# A nanobody against an immunity 8 family protein

The surface covered by this nanobody lay mostly near the N-terminus of an immunity 8 family protein from Betaproteobacteria. It ran along a strand, through a loop and into a helix, with another loop alongside. All the structures and binding outcomes described here were computed rather than measured.

Target: MRAQLKEMYSLQIPEMLKDFRPEASRNFGISIRLMIGPEGADQSESFDILVCTPTWIQDRLREEGCIWGRHMLITQEYDYKLILQSLSAYISSCTGKDWDEVANKVARIAAWEFEDYRPLN

Starting nanobody: EVQLQASGGGLVQAGGSLRLSCAASGRVSSILLMAWFRQAPGKEREFVTAISLEIGYTSYTDSVKGRFTISRDNAKNTVYLEMNSLKPEDTAVYYCATAGHGRNMRSLDPDEAKYWGQGTQVTVSS

In silico complex, binder last:
């Protein structure tokens, strides 16, 4: 079984990500939702990743003191082709015997909607 | 405020081919999926195929796999349905629609569609 990217979008951006042009290409942080499911089936589940720049991170640290560094893709500037290529390459490398094994591999880079479901903070 | 215009229907003999078009206008930048549905006389509207506009992932109902191909032209805000090896049971009014993201693209419920185009008739004679 192999992971396949089926949809990619951001709730913060009203246009398609390929058309998005941030005001500052070297200072942005956007949450991208990845709809990923088994190759050969149409079902998918959501995995969220923060795509951001070092300057954006620095600005957040000034405001918040610290931030958790999980599920980030850190890029020098907004480059749609690089972002898509990087995400697609990792996702397509995620294989396993069943969906849980595959989804746990995807969860190494993006927050899976079913990751560690428990009554926690 | 999305308008969809479906076209390209007609009468063909079994084994023939048709190409449908669905042109989108208005607030097209917010469309994530475009889909084709069809409705035969006396039957409910059913899902045929969909395409993700960002990624290009395509899904098909089983009865059309290998015969129908959905594609997109982002410059024209248009999707196409290439229908080959047509059968009399493909006779229906074909509708294009927009949909938001979903967990299952293969069997989108018509109630999940946001905007609908006018239908275009496809008739396949035996």
């Amino acid at each position: 079984m192999r992971a396949q990217l089926k949809e990619m979008y951001s709730l913060q951006i009203p246009e398609m990500l390929k058309d998005f042009r941030p005001e500052a290409s070297r200072n942005f942080g956007i949450s991208i939702r990845l709809m990923i499911g088994p190759e050969g089936a149409d079902q998918s589940e959501s995995f969220d990743i923060l795509v951001c720049t070092p300057t954006w991170i620095q600005d957040r640290l000034r405001e918040e003191g610290c931030i958790w560094g999980r599920h980030m893709l850190i890029t020098q500037e907004y480059d749609y082709k690089l972002i898509l290529q990087s995400l697609s390459a990792y996702i397509s490398s995620c294989t396993g015997k069943d969906w849980d094994e595959v989804a746990n591999k995807v969860a190494r880079i993006a927050a899976w909607e079913f990751e560690d479901y428990r009554p926690l903070n | 405020e999305v308008q969809l215009q479906a076209s390209g229907g007609g009468l063909v003999q079994a084994g023939g081919s048709l190409r449908l078009s669905c042109a989108a206008s208005g607030r097209v930048s917010s469309i994530l999926l475009m889909a084709w549905f069809r409705q035969a006389p006396g039957k409910e509207r059913e899902f045929v195929t969909a395409i993700s506009l960002e990624i290009g992932y395509t899904s098909y109902t089983d009865s059309v796999k290998g015969r129908f191909t959905i594609s997109r032209d982002n410059a024209k805000n248009t999707v196409y349905l290439e229908m080959n090896s047509l059968k009399p049971e493909d006779t229906a009014v074909y509708y294009c629609a927009t949909a938001g993201h979903g967990r299952n693209m293969r069997s989108l419920d018509p109630d999940e569609a946001k905007y609908w185009g006018q239908g275009t008739q496809v008739t396949v004679s035996s």

Numbering is sequential along each chain, not by an antibody scheme. Each mutant was built on, and compared with, the best design so far, called the baseline.

## Ile55 to Leu

Leucine in place of Ile55 scored below the baseline. This CDR2 isoleucine lay against the target's strand from Leu5 to Met8. The mutant could not be placed reliably, suggesting that shape mattered as well as hydrophobicity.

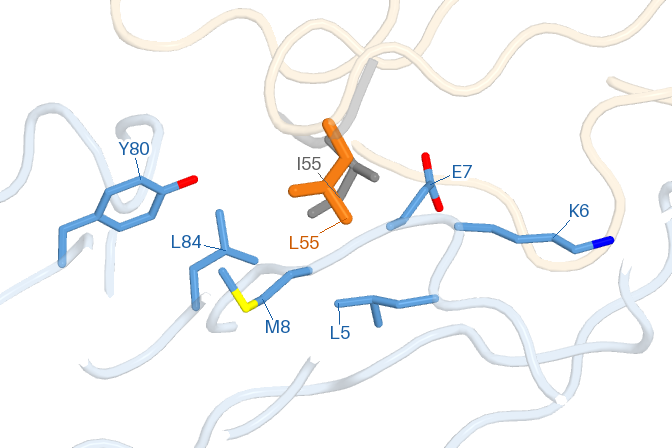
Leucine (orange) in place of Ile55 (gray), with target residues in blue, including Leu5 to Met8. Throughout, dashed lines are the polar contacts of just the one model drawn; only those that persist from model to model count as bonds in the text.

## Ile55 to Thr, Asn104 to Asp

With threonine in place of Ile55 and aspartate in place of Asn104, computed binding fell sharply. No dependable complex emerged. Threonine offers the strand less nonpolar surface, while the CDR3 aspartate may have repelled the target's Asp42, which the asparagine had grazed.

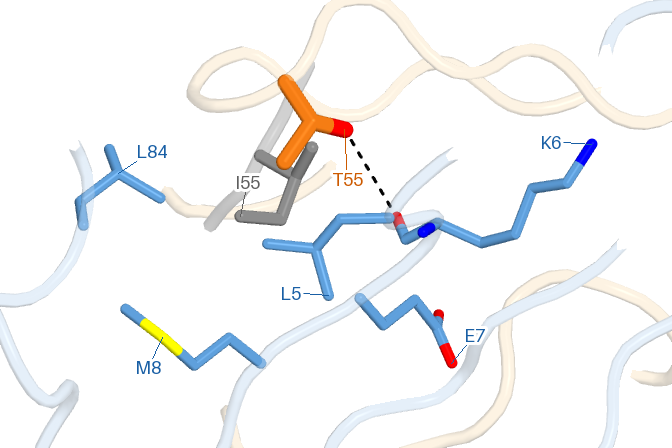
Threonine in place of Ile55, beside the target's Leu5 to Met8.

## Ser30 to Ile, Tyr57 to Ser, His101 to Pro

Isoleucine in place of Ser30, serine in place of Tyr57 and proline in place of His101 were together expected to hurt badly. Tyr57 had hydrogen-bonded to the target's Asp42 and Ala41 backbone, and His101 had rested on the target's Tyr9. The mutant's position was uncertain, and no single mutation could be blamed.

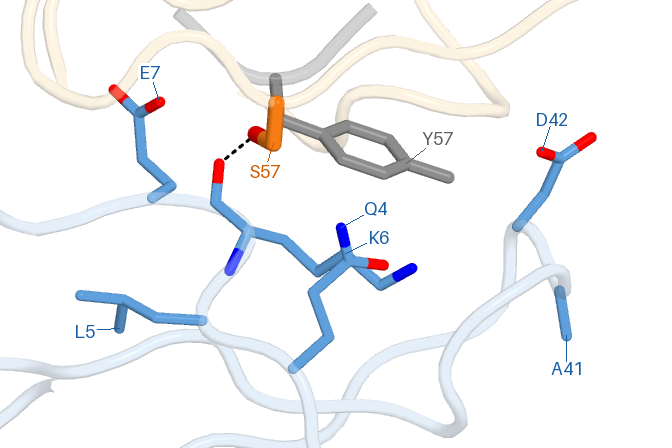
Serine in place of Tyr57, near the target's Gln4, Lys6, Ala41 and Asp42.

## Ile55 to Trp, Arg103 to Tyr

Tryptophan in place of Ile55, with tyrosine in place of Arg103, scored far below the baseline and gave no reliable pose. Arg103 in CDR3 had lacked a stable target contact, so I suspect the bulky indole crowded the strand.

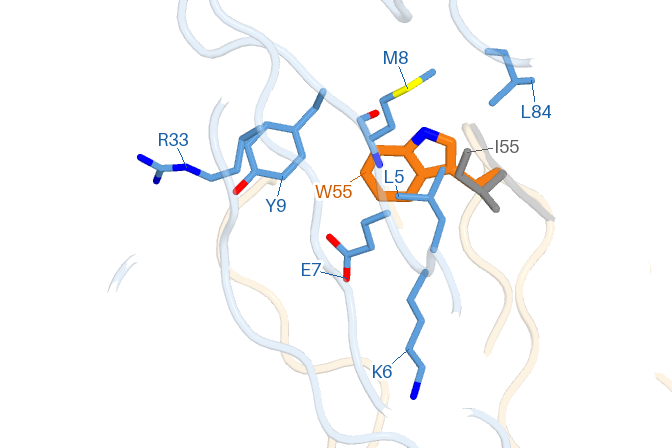
Tryptophan in place of Ile55, overlaid on the earlier pose beside the target's Leu5 to Tyr9.

## Ser30 to Ile, Leu32 to His, Arg106 to Phe

Computed binding rose sharply with isoleucine in place of Ser30, histidine in place of Leu32 and phenylalanine in place of Arg106, and this became the baseline. In CDR1, Ile30 covered the target's Pro14 and Glu15, where serine had only brushed the proline. His32 exchanged leucine's contact with the target's Tyr9 for packing on Met16 and a hydrogen bond to the Pro14 backbone.

In CDR3, Phe106 kept arginine's contact with the target's Asp42 and added Lys6 and Ser44. Broader packing and the new bond plausibly both contributed, though their shares could not be separated.

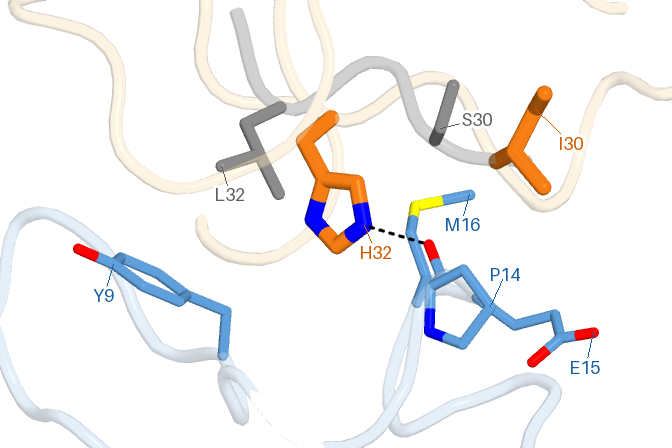
Histidine in place of Leu32 and isoleucine in place of Ser30, with the target's Tyr9 and Pro14 to Met16.

## Ser29 to Tyr

Tyrosine in place of Ser29 was expected to hurt greatly. This CDR1 position kept its backbone hydrogen bond with the target's Met16 and its contact with Glu15, but lost Asp19. Perhaps only a small residue fitted against the start of the helix.

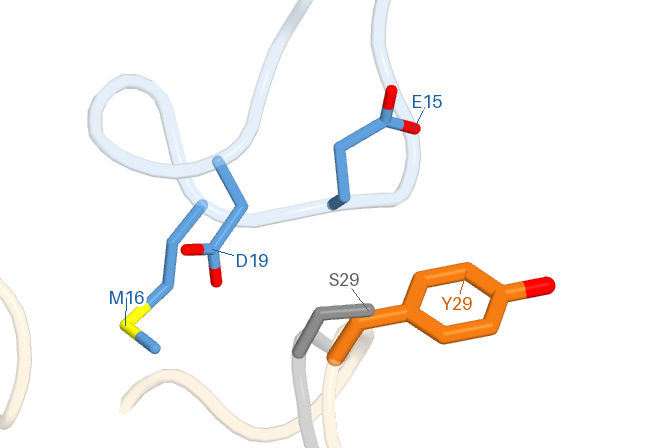
Tyrosine in place of Ser29, beside the target's Glu15, Met16 and Asp19.

## Ser29 to Met, Leu53 to Gln

Methionine in place of Ser29, with glutamine in place of Leu53, sent computed binding far down. Gln53 made fuller contact with the target's Met16, but Met29 lost both the backbone bond to that residue and the Asp19 contact. The binder's His32 also lost its hydrogen bond, suggesting that CDR1 had been unsettled.

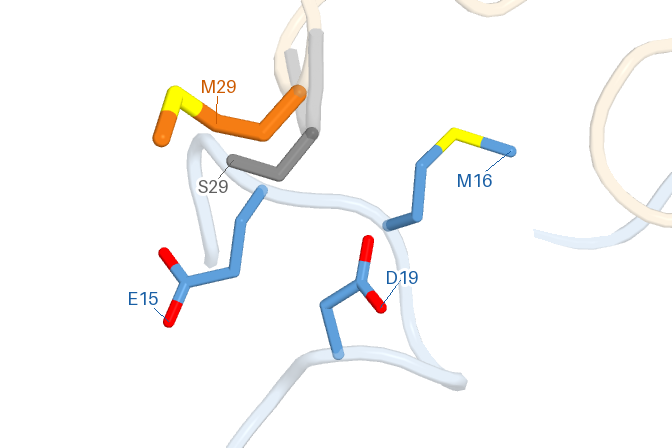
Methionine in place of Ser29, with the target's Glu15, Met16 and Asp19.

## His101 to Ile

Isoleucine in place of His101 scored below the baseline. By now this CDR3 histidine lay on the target's Tyr9 and Leu11 and hydrogen-bonded to the backbone of Ser10 and Ile13. Isoleucine, whose side chain cannot form such bonds, retained only Tyr9.

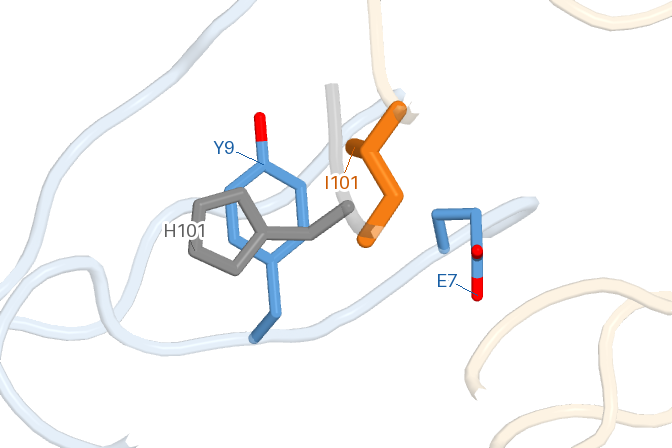
Isoleucine in place of His101 near the target's Glu7 and Tyr9, with the old binder overlaid on the new pose.

## Glu54 to Phe, Ile55 to Tyr

Phenylalanine in place of Glu54 and tyrosine in place of Ile55 were expected to hurt severely, and no convincing complex was found. Glu54 had hydrogen-bonded to the target's Tyr80 and the backbone of Leu17 and Lys18. A carboxylate suits the exposed amides where a helix begins, a role phenylalanine cannot fill, and tyrosine may also have crowded the strand.

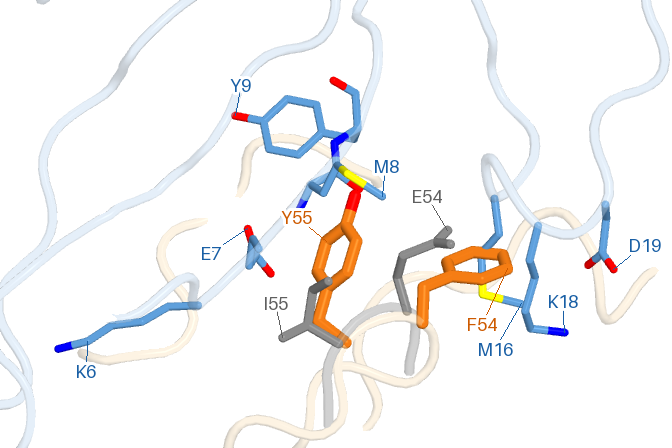
Tyrosine in place of Ile55 and phenylalanine in place of Glu54, overlaid on the earlier pose near the target's Met8, Met16 and Lys18.

## Ile31 to Val, Ser52 to Val

Computed binding went down with valine in place of both Ile31 and Ser52. Position 31 still only skimmed the target's Met16, while Val52 settled against the target's Glu7, which serine had scarcely reached. These contacts did not explain the decline.

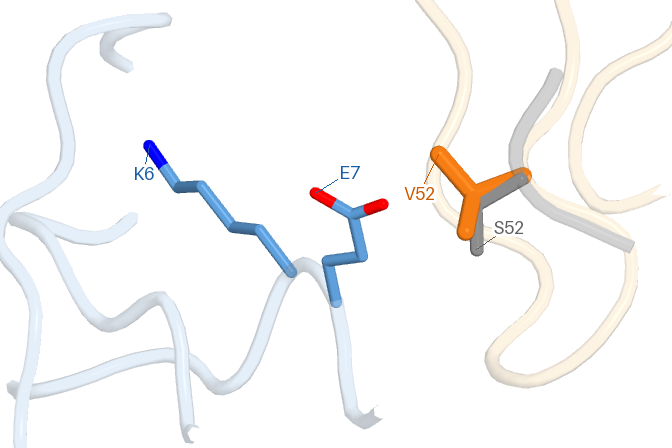
Valine in place of Ser52, beside the target's Lys6 and Glu7.

## Met105 to Ile

Isoleucine in place of Met105 scored above the baseline and was carried forward. Both residues at this CDR3 position leaned on the target's Glu7, and the binder's Glu54 picked up a contact with the target's Met8. The less flexible side chain may have steadied the loop, though the contacts gave little explanation.

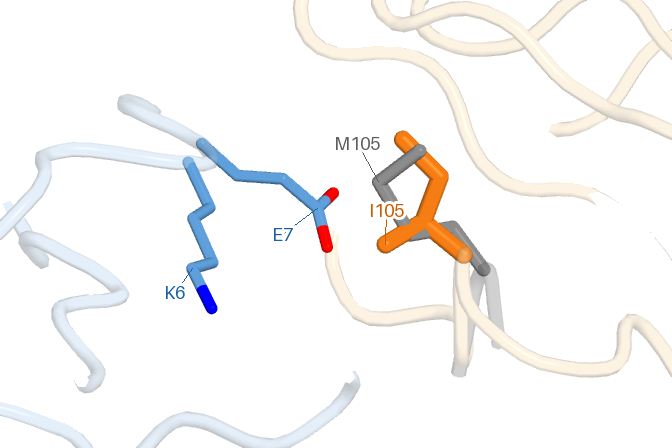
Isoleucine in place of Met105, beside the target's Lys6 and Glu7.

## Ile55 to Leu, alongside Ile105

Leucine in place of Ile55, tried on the new baseline, lowered computed binding. It kept the target's Leu5 and Glu7 and reached Leu84, but gave up Lys6 and Met8. Isoleucine's branching seemed to follow the strand better.

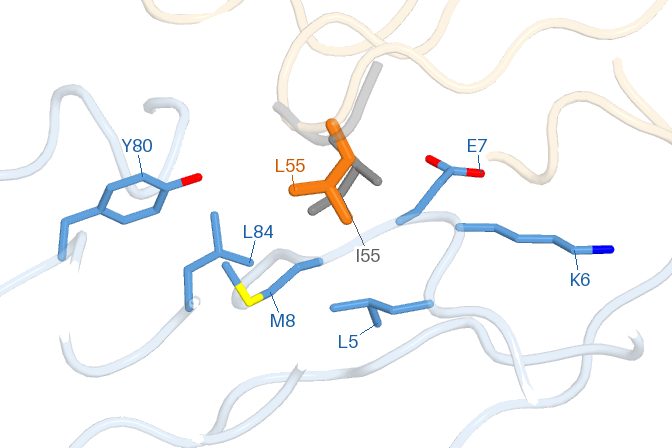
Leucine in place of Ile55, with the target's Leu5 to Met8, Tyr80 and Leu84.

## Glu54 to Met, Tyr57 to Thr, His101 to Lys

The mutant with methionine in place of Glu54, threonine in place of Tyr57 and lysine in place of His101 scored far below the baseline. Thr57 and Lys101 both found hydrogen bonds to the target's backbone. Met54 retained some packing but none of glutamate's hydrogen bonds, making it the likeliest cause, though it was not tested alone.

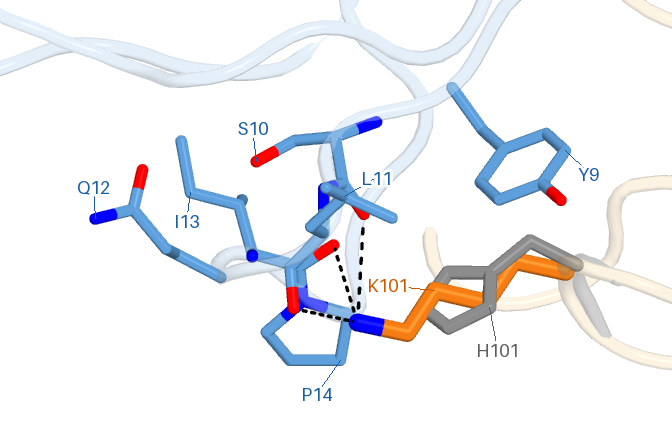
Lysine in place of His101, along the target's Tyr9 to Pro14.

## Ser29 to His, His101 to Ile

Computed binding dropped steeply with histidine in place of Ser29 and isoleucine in place of His101. His29 kept its backbone bond but left the target's Glu15, which also lost its salt bridge to the binder's Arg27. Ile101 touched the target's Tyr9 and Leu11 without replacing histidine's hydrogen bonds.

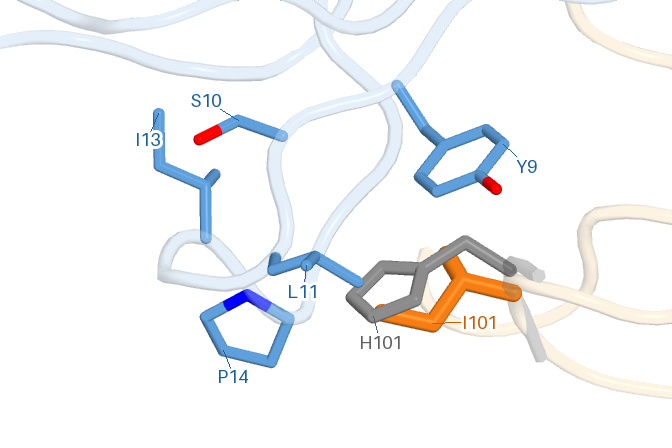
Isoleucine in place of His101, near the target's Tyr9, Ser10, Leu11 and Ile13.

## Ile30 to Arg, Leu53 to Phe, Tyr57 to His

Arginine in place of Ile30, phenylalanine in place of Leu53 and histidine in place of Tyr57 were expected to hurt heavily. The old side chains had covered separate patches, around the target's Pro14, Met16 and Lys6 respectively. Without a trustworthy pose, the cause remained open.

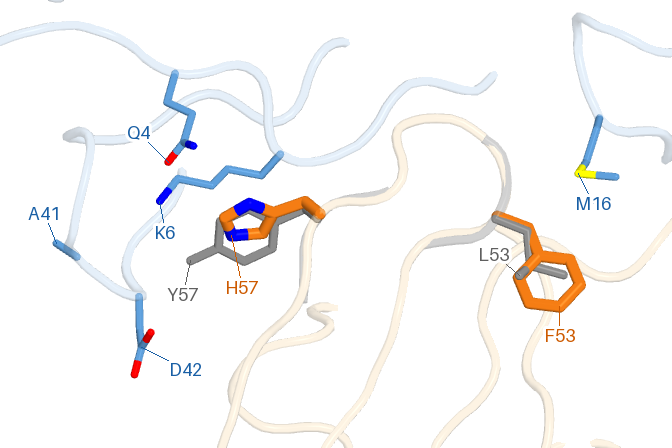
Histidine in place of Tyr57 and phenylalanine in place of Leu53, near the target's Gln4, Lys6, Met16 and Ala41.

## Ser52 to Lys

Lysine in place of Ser52 scored below the baseline. It formed a new salt bridge with the target's Glu7, but the framework's Lys65 lost one with the target's Asp42, and the binder's Ile105 and Phe106 lost strand contacts. Accommodating the long side chain apparently cost more than it returned.

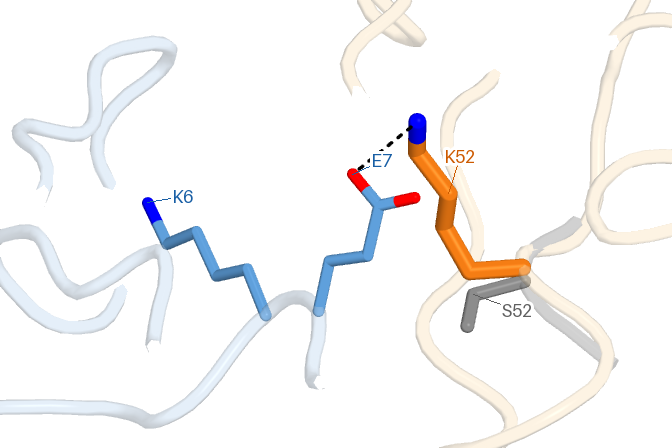
Lysine in place of Ser52, beside the target's Lys6 and Glu7.

## Ser52 to Asn, Tyr57 to Thr

Asparagine in place of Ser52, with threonine in place of Tyr57, was expected to help, and both were kept. Asn52 turned a marginal contact into a hydrogen bond with the target's Glu7. Thr57 traded tyrosine's bond to the target's Ala41 backbone for one to the Lys6 backbone, and the binder's Ile105 added a backbone bond to Glu7. Together, the two short polar residues probably fitted the strand more closely.

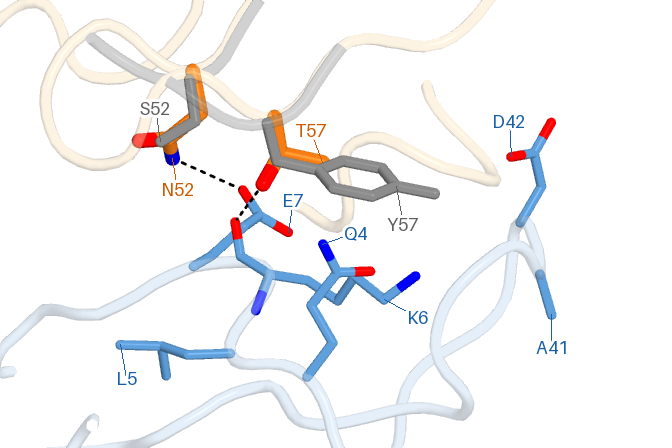
Threonine in place of Tyr57 and asparagine in place of Ser52, with the target's Gln4 to Glu7, Ala41 and Asp42.

## What the target wants from a binder

That last mutant was the best overall, carrying Ile30, His32, Asn52, Thr57, Ile105 and Phe106. It scored far above the start, with a confidently predicted interface.

Final nanobody: EVQLQASGGGLVQAGGSLRLSCAASGRVSIIHLMAWFRQAPGKEREFVTAINLEIGTTSYTDSVKGRFTISRDNAKNTVYLEMNSLKPEDTAVYYCATAGHGRNIFSLDPDEAKYWGQGTQVTVSS

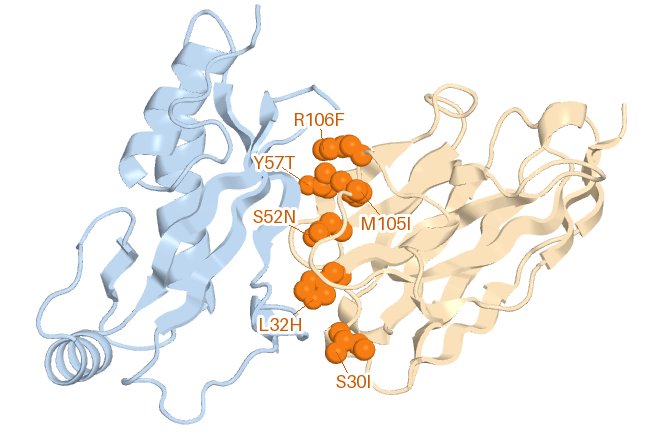
The final complex, with the target pale blue, the binder pale orange and the mutated side chains as orange spheres.

Along the target's strand, the predictions favored isoleucine at binder positions 55 and 105, with short hydrogen-bonding residues at 52 and 57 and Phe106 reaching across to the target's Asp42 loop. Over the target's Ser10 to Met16 loop, they favored a small Ser29, a hydrophobic Ile30 and histidines at 32 and 101 that could bond to backbone. The binder's Glu54 supplied a carboxylate at the start of the helix, while its Arg27 and Lys65 paired with the target's Glu15 and Asp42.

The predictions argued against enlarging Ser29, putting lysine at 52, or replacing Ile55 even with leucine. Nonpolar residues at 54 or 101 also fared poorly, although position 54 was only ever changed alongside others.